The target is a bacterial DUF2442 domain-containing protein: MVKVISVLPKDNYQLFVKLSNGKEGYFDISPYLEKGIFQELKDKNYFTQVKLVFGGIAWPHSQDFSGDTIEYEMQESQIA

The starting binder is a nanobody, numbered sequentially along its chain: EVQLVESGGGVVQPGRSLRLSCAASGFTIDDYNMHWVRQAPGKGLEWIGNINLVGHTIYNPSLKSLVTISRDDSTNTLYLQMNSLRAEDTAIYYCAKSSPGSIRSRDISYFDYWGKGTLVTVSS

The two are predicted to dock like this:
């Protein structure tokens, strides 16, 4: 199980993350911004409230991503 | 009203393939994590895998080479493709919906809506 060890909000709905397997890079939230509860993340002040929770990341109103999900989506970006 | 209806089960011979469907109503399927779970006779529930809001799939490692999960957002339908079926794959197969987040997405106790299941029997 891959865990997130640090997360830093960046411009353009990106998060810079470091993972327990040594990978680091940008995780792009943009594909989620029209999906149900994730629409709230469009608010920049809310977006920056992300925290490490249970080896993943979460926002106060229960939007969350596991470390495994983040790693999977970052691998797609690294291929390009 | 949220409703999930599985179909496509039945009796199949070992080594054959089968595709199951799960028709969803009452919600938009790509706003949530969608799962397949099975229960063999006399056994507990076994999580097969899921598909997330943006189409990414995660599988139970023991089943990863045998199954493929997909969905059709235009028909609000979830699919499970199973290949090289074995007698041990005999089970009731359920589709289920969970919250949009992924931290608890493998925890069956947090799945909020389930279908009634469709029986797959692998027998000669």
């Amino acid at each position: 199980m891959v865990k997130v060890i640090s997360v830093l909000p960046k411009d353009n709905y990106q998060l810079f993350v470091k993972l327990s397997n040594g990978k680091e890079g940008y995780f792009d939230i943009s594909p989620y911004l029209e999906k149900g509860i994730f629409q709230e993340l469009k608010d920049k002040n809310y977006f920056t409230q992300v925290k490490l929770v249970f080896g993943g990341i979460a926002w106060p109103h229960s939007q969350d991503f596991s470390g495994d999900t983040i790693e999977y989506e970052m691998q797609e970006s690294q291929i390009a | 009203e949220v409703q999930l209806v599985e179909s496509g089960g039945g009796v199949v011979q070992p080594g054959r393939s089968l595709r199951l469907s799960c028709a969803a109503s009452g919600f938009t399927i790509d706003d949530y994590n969608m799962h397949w779970v099975r229960q063999a006779p006399g056994k507990g529930l076994e999580w097969i895998g899921n598909i997330n809001l943006v189409g990414h799939t995660i599988y139970n490692p023991s089943l990863k080479s045998l199954v493929t999960i997909s969905r059709d957002d235009s028909t609000n339908t979830l699919y499970l493709q199973m290949n090289s079926l074995r007698a041990e794959d005999t089970a009731i197969y359920y589709c289920a919906k969970s919250s949009p987040g992924s931290i608890r997405s493998r925890d069956i106790s947090y799945f909020d809506y389930w279908g009634k299941g469709t029986l797959v029997t692998v027998s000669s």

All structures and binding outcomes here are computed, and none has been checked by experiment.

Q: Round 1 tries L53->P in the binder's CDR2, where leucine rests against the target's Y32, K35 and F38. Is this variant predicted to be the better binder?

A: No, it is predicted to be far worse. No reliable bound structure emerges. Proline probably cannot fill leucine's space, and it also restricts the loop's backbone.

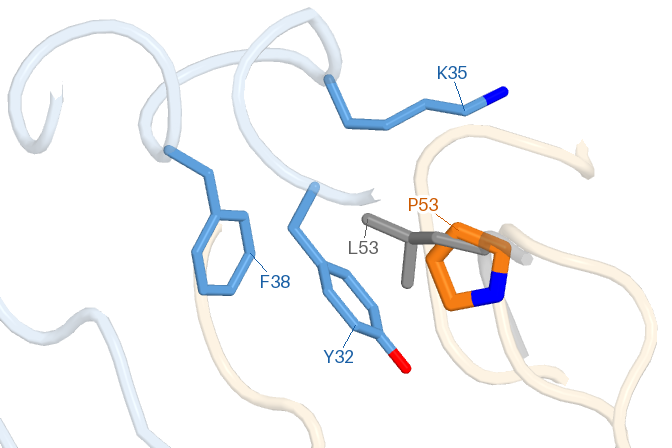
L53->P beside target Y32, K35 and F38, with the old side chain gray, the new one orange and target residues blue. Each close-up shows one of several predicted models, with close polar atoms joined by dashes; the text counts only contacts that most of the models share.

Q: H56->F replaces a CDR2 histidine that lies against target Y72 and E73 and hydrogen bonds to E73. Is it fair to say the variant outperforms the parent sequence, the best design so far?

A: No, it underperforms badly in the prediction and cannot be placed confidently on the target. Phenylalanine keeps a ring but cannot make that hydrogen bond, a likely cause.

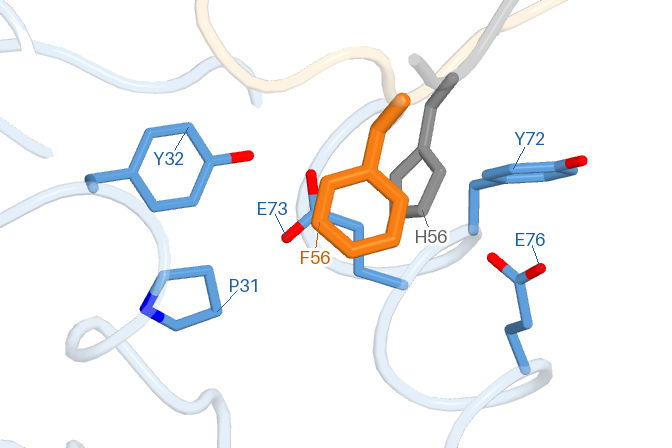
H56->F with target Y32, Y72 and E73.

Q: CDR2's T57 only grazes target Y72. Does T57->D weaken the binder's hold?

A: Yes, the predicted hold is weaker. The aspartate hydrogen bonds to Y72, but binder I103 loses its packing against target S66. A negative charge may be unwelcome beside the target's acidic D68 and E73.

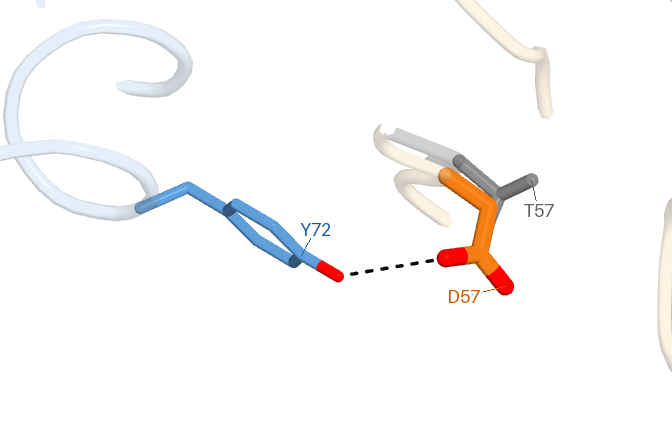
T57->D next to target Y72.

Q: In CDR3, I103 touches target G56, D64 and S66, and its backbone hydrogen bonds to D64. Is I103->A a gain or a loss for binding?

A: Seemingly a large loss, with no dependable complex predicted. Alanine's lone methyl group is probably too small to anchor the loop here.

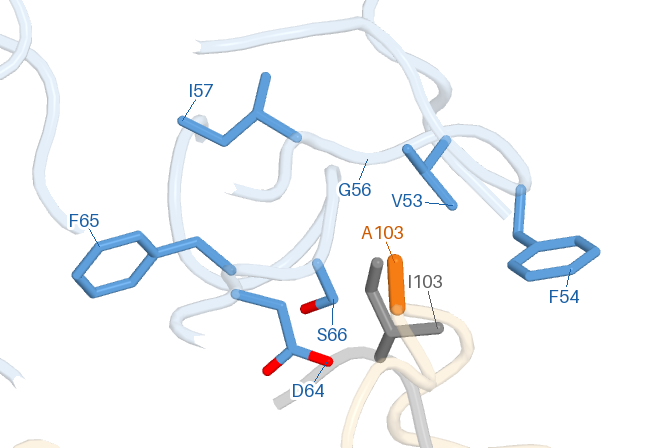
I103->A among target G56, D64, F65 and S66.

Q: Round 5 applies H56->Q to the binder histidine that meets target Y72 and E73. Is this predicted to bind better?

A: No, far worse, and its position on the target is uncertain. Glutamine can hydrogen bond but has no ring. Taken with the phenylalanine result, this suggests the site needs both histidine's flat shape and its polarity.

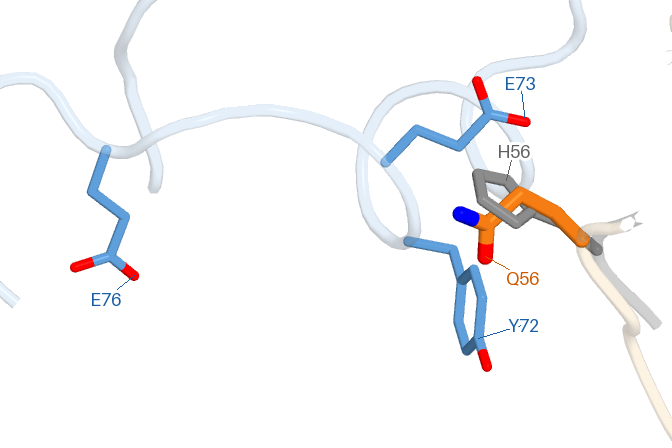
H56->Q with target Y72, E73 and E76.

Q: S99->R lengthens a CDR3 residue that has no consistent contact with the target. Does the variant outperform the parent sequence?

A: Yes, it is predicted to, and it becomes the new parent sequence. R99 forms a salt bridge with target D64 and a hydrogen bond to the backbone of target S62, while binder I103 gains packing against target F65. Arginine's reach and positive charge seem to engage an acidic strand that serine left unused.

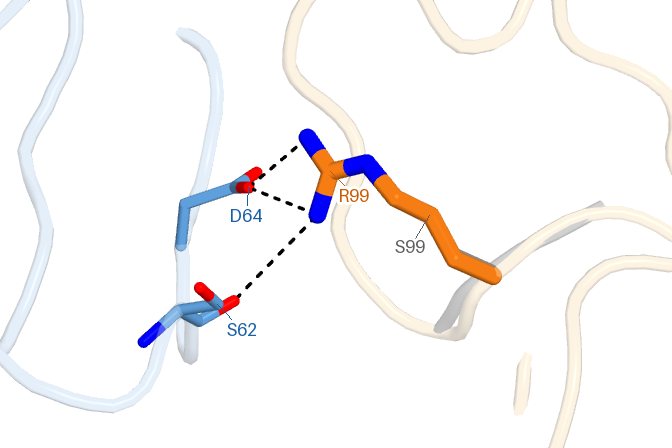
S99->R beside target S62 and D64.

Q: Binder I103 now sits against target D64, F65 and S66, with its backbone still bonded to D64. Does I103->T loosen the hold?

A: Yes, the modelled hold is looser. Threonine keeps the F65 contact and the backbone's bond to D64, adding hydrogen bonds to target T69 and the D64 backbone, but it no longer packs against D64 or S66. Extra polar bonds apparently do not make up for lost hydrophobic surface.

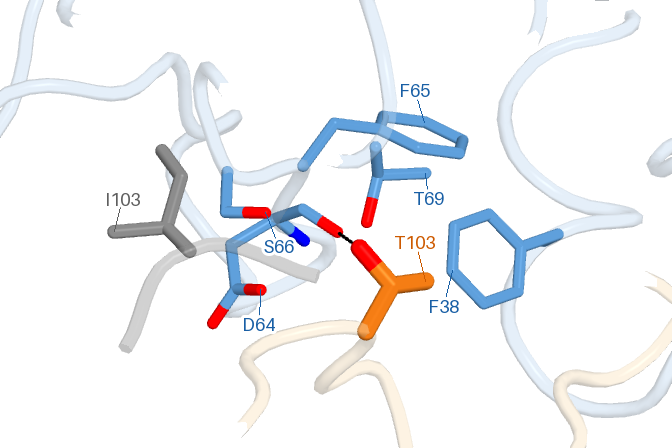
I103->T among target F38, D64, F65, S66 and T69.

Q: CDR3's S102 hydrogen bonds to target D64 through its backbone, bonds to T69 and the S66 backbone through its hydroxyl, and nestles against T69. Would S102->I count as a gain or a loss?

A: A heavy predicted loss, with no convincing bound arrangement. Isoleucine removes the hydroxyl and adds bulk where space is probably tight in this parent sequence.

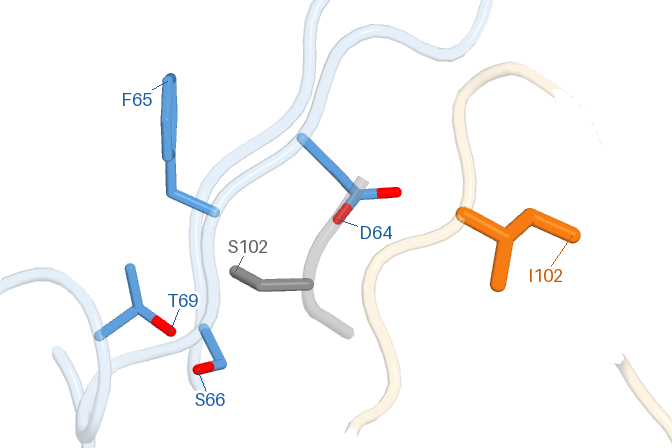
S102->I with target D64, F65, S66 and T69.

Q: In round 9, L53->F puts a ring where the binder's leucine meets target Y32, K35 and F38. Is the variant expected to be the better binder?

A: No, it is expected to be much worse, and no trustworthy complex is found. Aromatic neighbours often welcome another ring, but this one may be too large or rigid for the space.

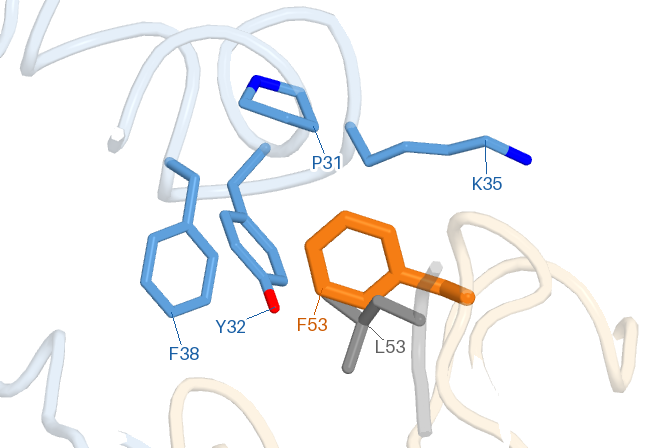
L53->F beside target P31, Y32, K35 and F38.

Q: I103->V trims one carbon from the binder side chain touching target D64, F65 and S66. Can we say it beats the parent sequence?

A: Yes, it is predicted to bind better, and V103 joins R99 in the parent sequence. Valine packs against target Y32, F38, F65 and T69, while its backbone hydrogen bonds to T69 and the backbones of D64 and S66. Elsewhere, the backbones of binder D30 and L53 gain bonds to target K35, and binder R104 bonds to the backbone of target V53. A slightly smaller, still hydrophobic side chain likely lets the loop settle into the aromatic patch.

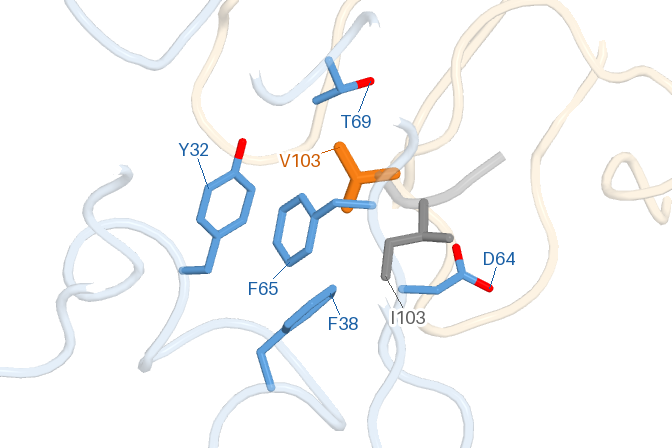
I103->V among target Y32, F38, D64, F65 and T69.

Q: Binder L53 still contacts target Y32, K35 and F38, now with a backbone bond to K35 too. Does L53->I reduce the binder's grip?

A: Yes, the predicted grip falls sharply, leaving no well-defined binding mode. Isoleucine is leucine's size but branches closer to the backbone. Together with proline and phenylalanine, it suggests that exact shape matters here.

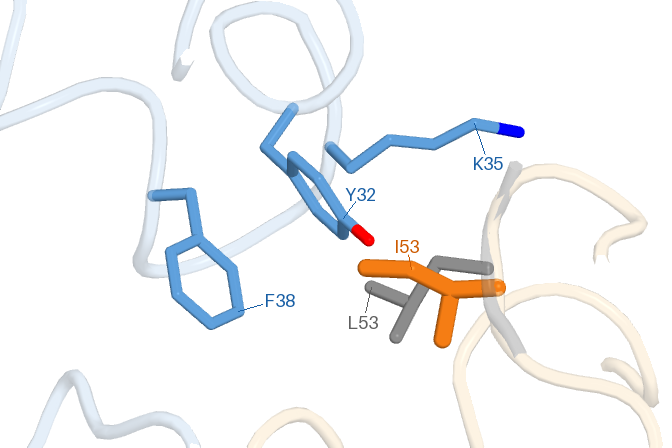
L53->I with target Y32, K35 and F38.

Q: CDR2's I58 leans on the target's helical residues T69 and Y72. Is I58->K a gain or a loss?

A: Apparently a large loss in computed binding. Lysine lies against target D68 and Y72 without forming a salt bridge, the T69 contact goes, and binder V103 loses its backbone bond with target S66. This spot seems to prefer compact hydrophobic packing to a flexible, charged chain.

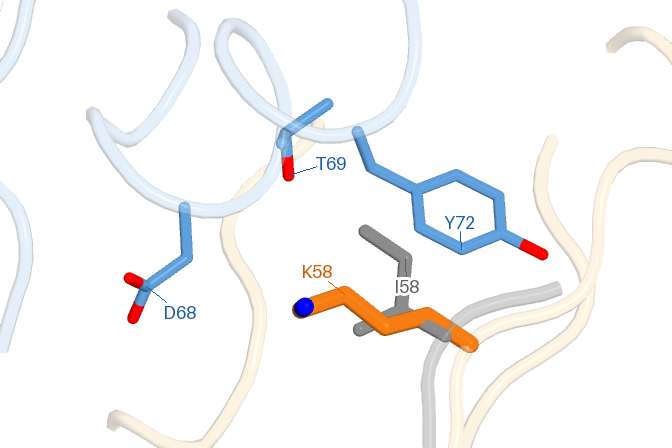
I58->K beside target D68, T69 and Y72.

Q: Round 13 makes R99->N, replacing the binder arginine that pairs with target D64 and bonds to the S62 backbone. Is binding predicted to improve?

A: No, it is predicted to be far worse, with no reliable placement. Asparagine is short and neutral, like the original serine, which supports the idea that this position needs reach and charge.

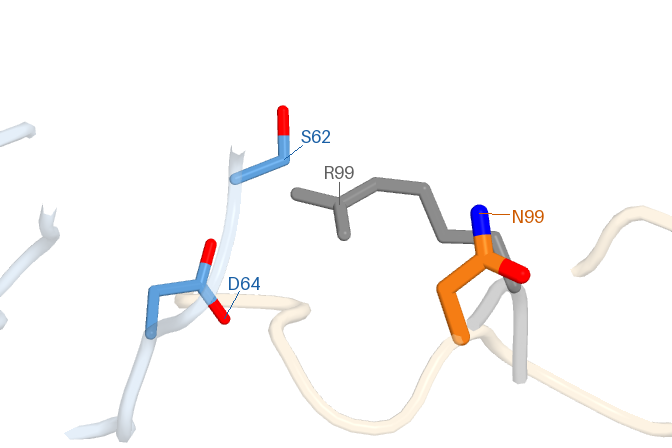
R99->N with target S62 and D64.

Q: In the current parent sequence, S102 just hydrogen bonds to target D64. Does the S102->K variant come out ahead?

A: No, it falls behind in the prediction. Lysine packs against D64 and forms a salt bridge with it, and binder P100 gains contact with target I37. However, binder R99 loses its bond to target S62, and target K35 loses its bonds to the backbones of binder D30 and L53 and ends up near the binder's like-charged R71. The new salt bridge may come at the cost of shifting the whole binder.

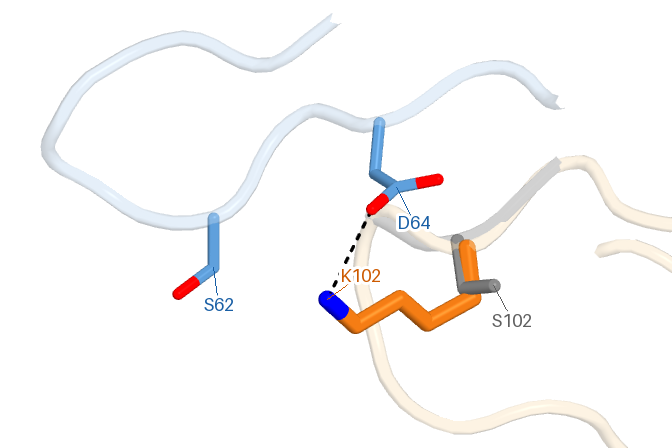
S102->K beside target S62 and D64.

Q: The substitution S102->I returns, now alongside V103, replacing the serine bonded to target D64. Does it weaken the hold?

A: Yes, the predicted hold weakens, though less drastically than in round 8. Isoleucine rests against D64, but binder R99 loses its links to target S62 and D64, binder S105 loses its backbone bond to target S66, and binder R71 approaches target K35. Bulk here seems to disturb the neighbours, although the loop may have more room with V103.

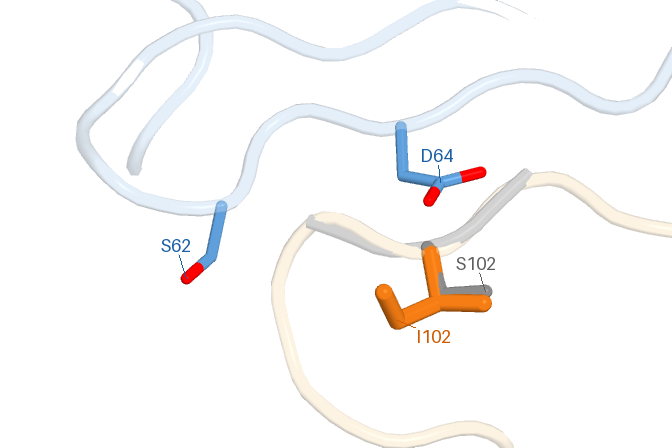
S102->I with target S62 and D64.

Q: T57->N changes the binder threonine that brushes target Y72. Is that a gain or a loss?

A: Seemingly neither: predicted binding is about the same, so the parent sequence keeps T57. Asparagine also only brushes Y72. Since it resembles aspartate in shape, the loss in round 3 probably came from charge.

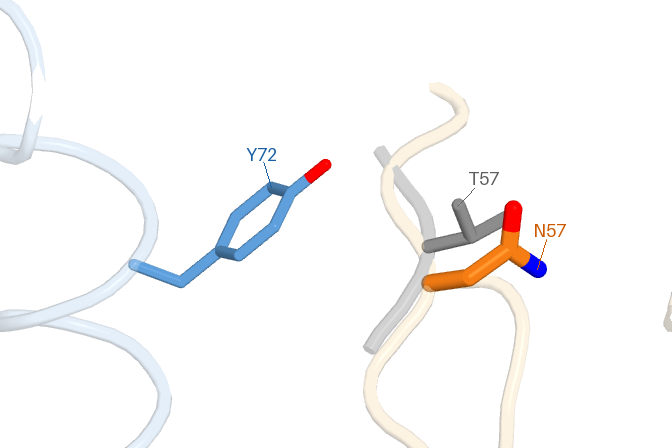
T57->N next to target Y72.

Q: CDR3's G101 makes a backbone-to-backbone hydrogen bond with target D64. Is G101->R predicted to give a better binder?

A: No, a far worse one is predicted, with no clear bound structure. Glycine may allow a close approach or backbone bend that arginine cannot match.

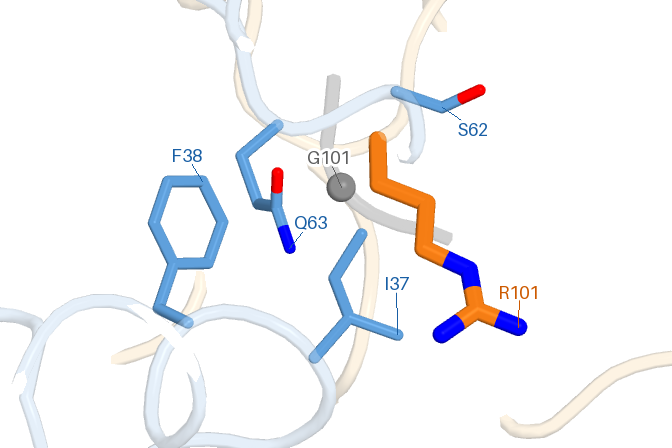
G101->R among target I37, F38, S62 and Q63.

The best design overall carries S99->R and I103->V: EVQLVESGGGVVQPGRSLRLSCAASGFTIDDYNMHWVRQAPGKGLEWIGNINLVGHTIYNPSLKSLVTISRDDSTNTLYLQMNSLRAEDTAIYYCAKSRPGSVRSRDISYFDYWGKGTLVTVSS

It is predicted to bind far better than the starting nanobody, though confidence in its modelled interface is only moderate.

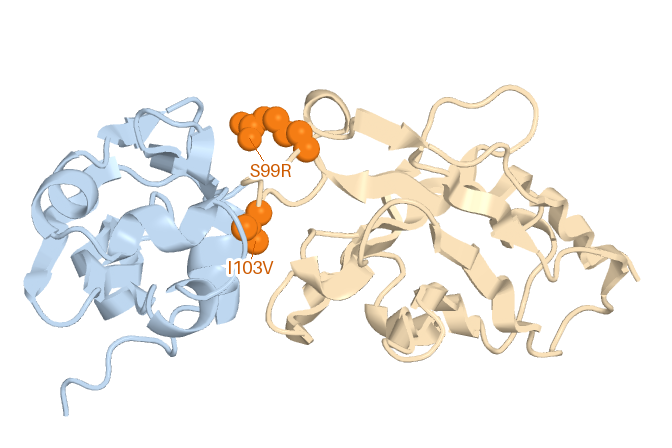
The whole final complex, with the target pale blue, the binder pale orange and the substituted side chains R99 and V103 as orange spheres.

So what does this target want from a binder? The predictions favor a CDR3 that lies closely along target S62 to S66. That means a long, positive arginine at binder position 99 to reach target D64, glycine at 101 and a small, polar serine at 102. At 103 they favor valine, compact and hydrophobic, against target Y32, F38 and F65. In CDR2 they favor leucine at 53 against target Y32 and F38, histidine at 56 against Y72 and E73, and hydrophobic isoleucine at 58 against T69 and Y72. Binder D30 and R104 add modelled salt bridges to target K35 and D64, respectively, though neither was varied.

The predictions disfavor reshaping binder position 53 or 56, negative charge at 57, lysine at 58, a short neutral residue at 99, bulk at 101 or 102, and a tiny or polar side chain at 103. They also favor judging the interface as a whole, since several substitutions gain a hydrogen bond or salt bridge yet lose other contacts and fare worse.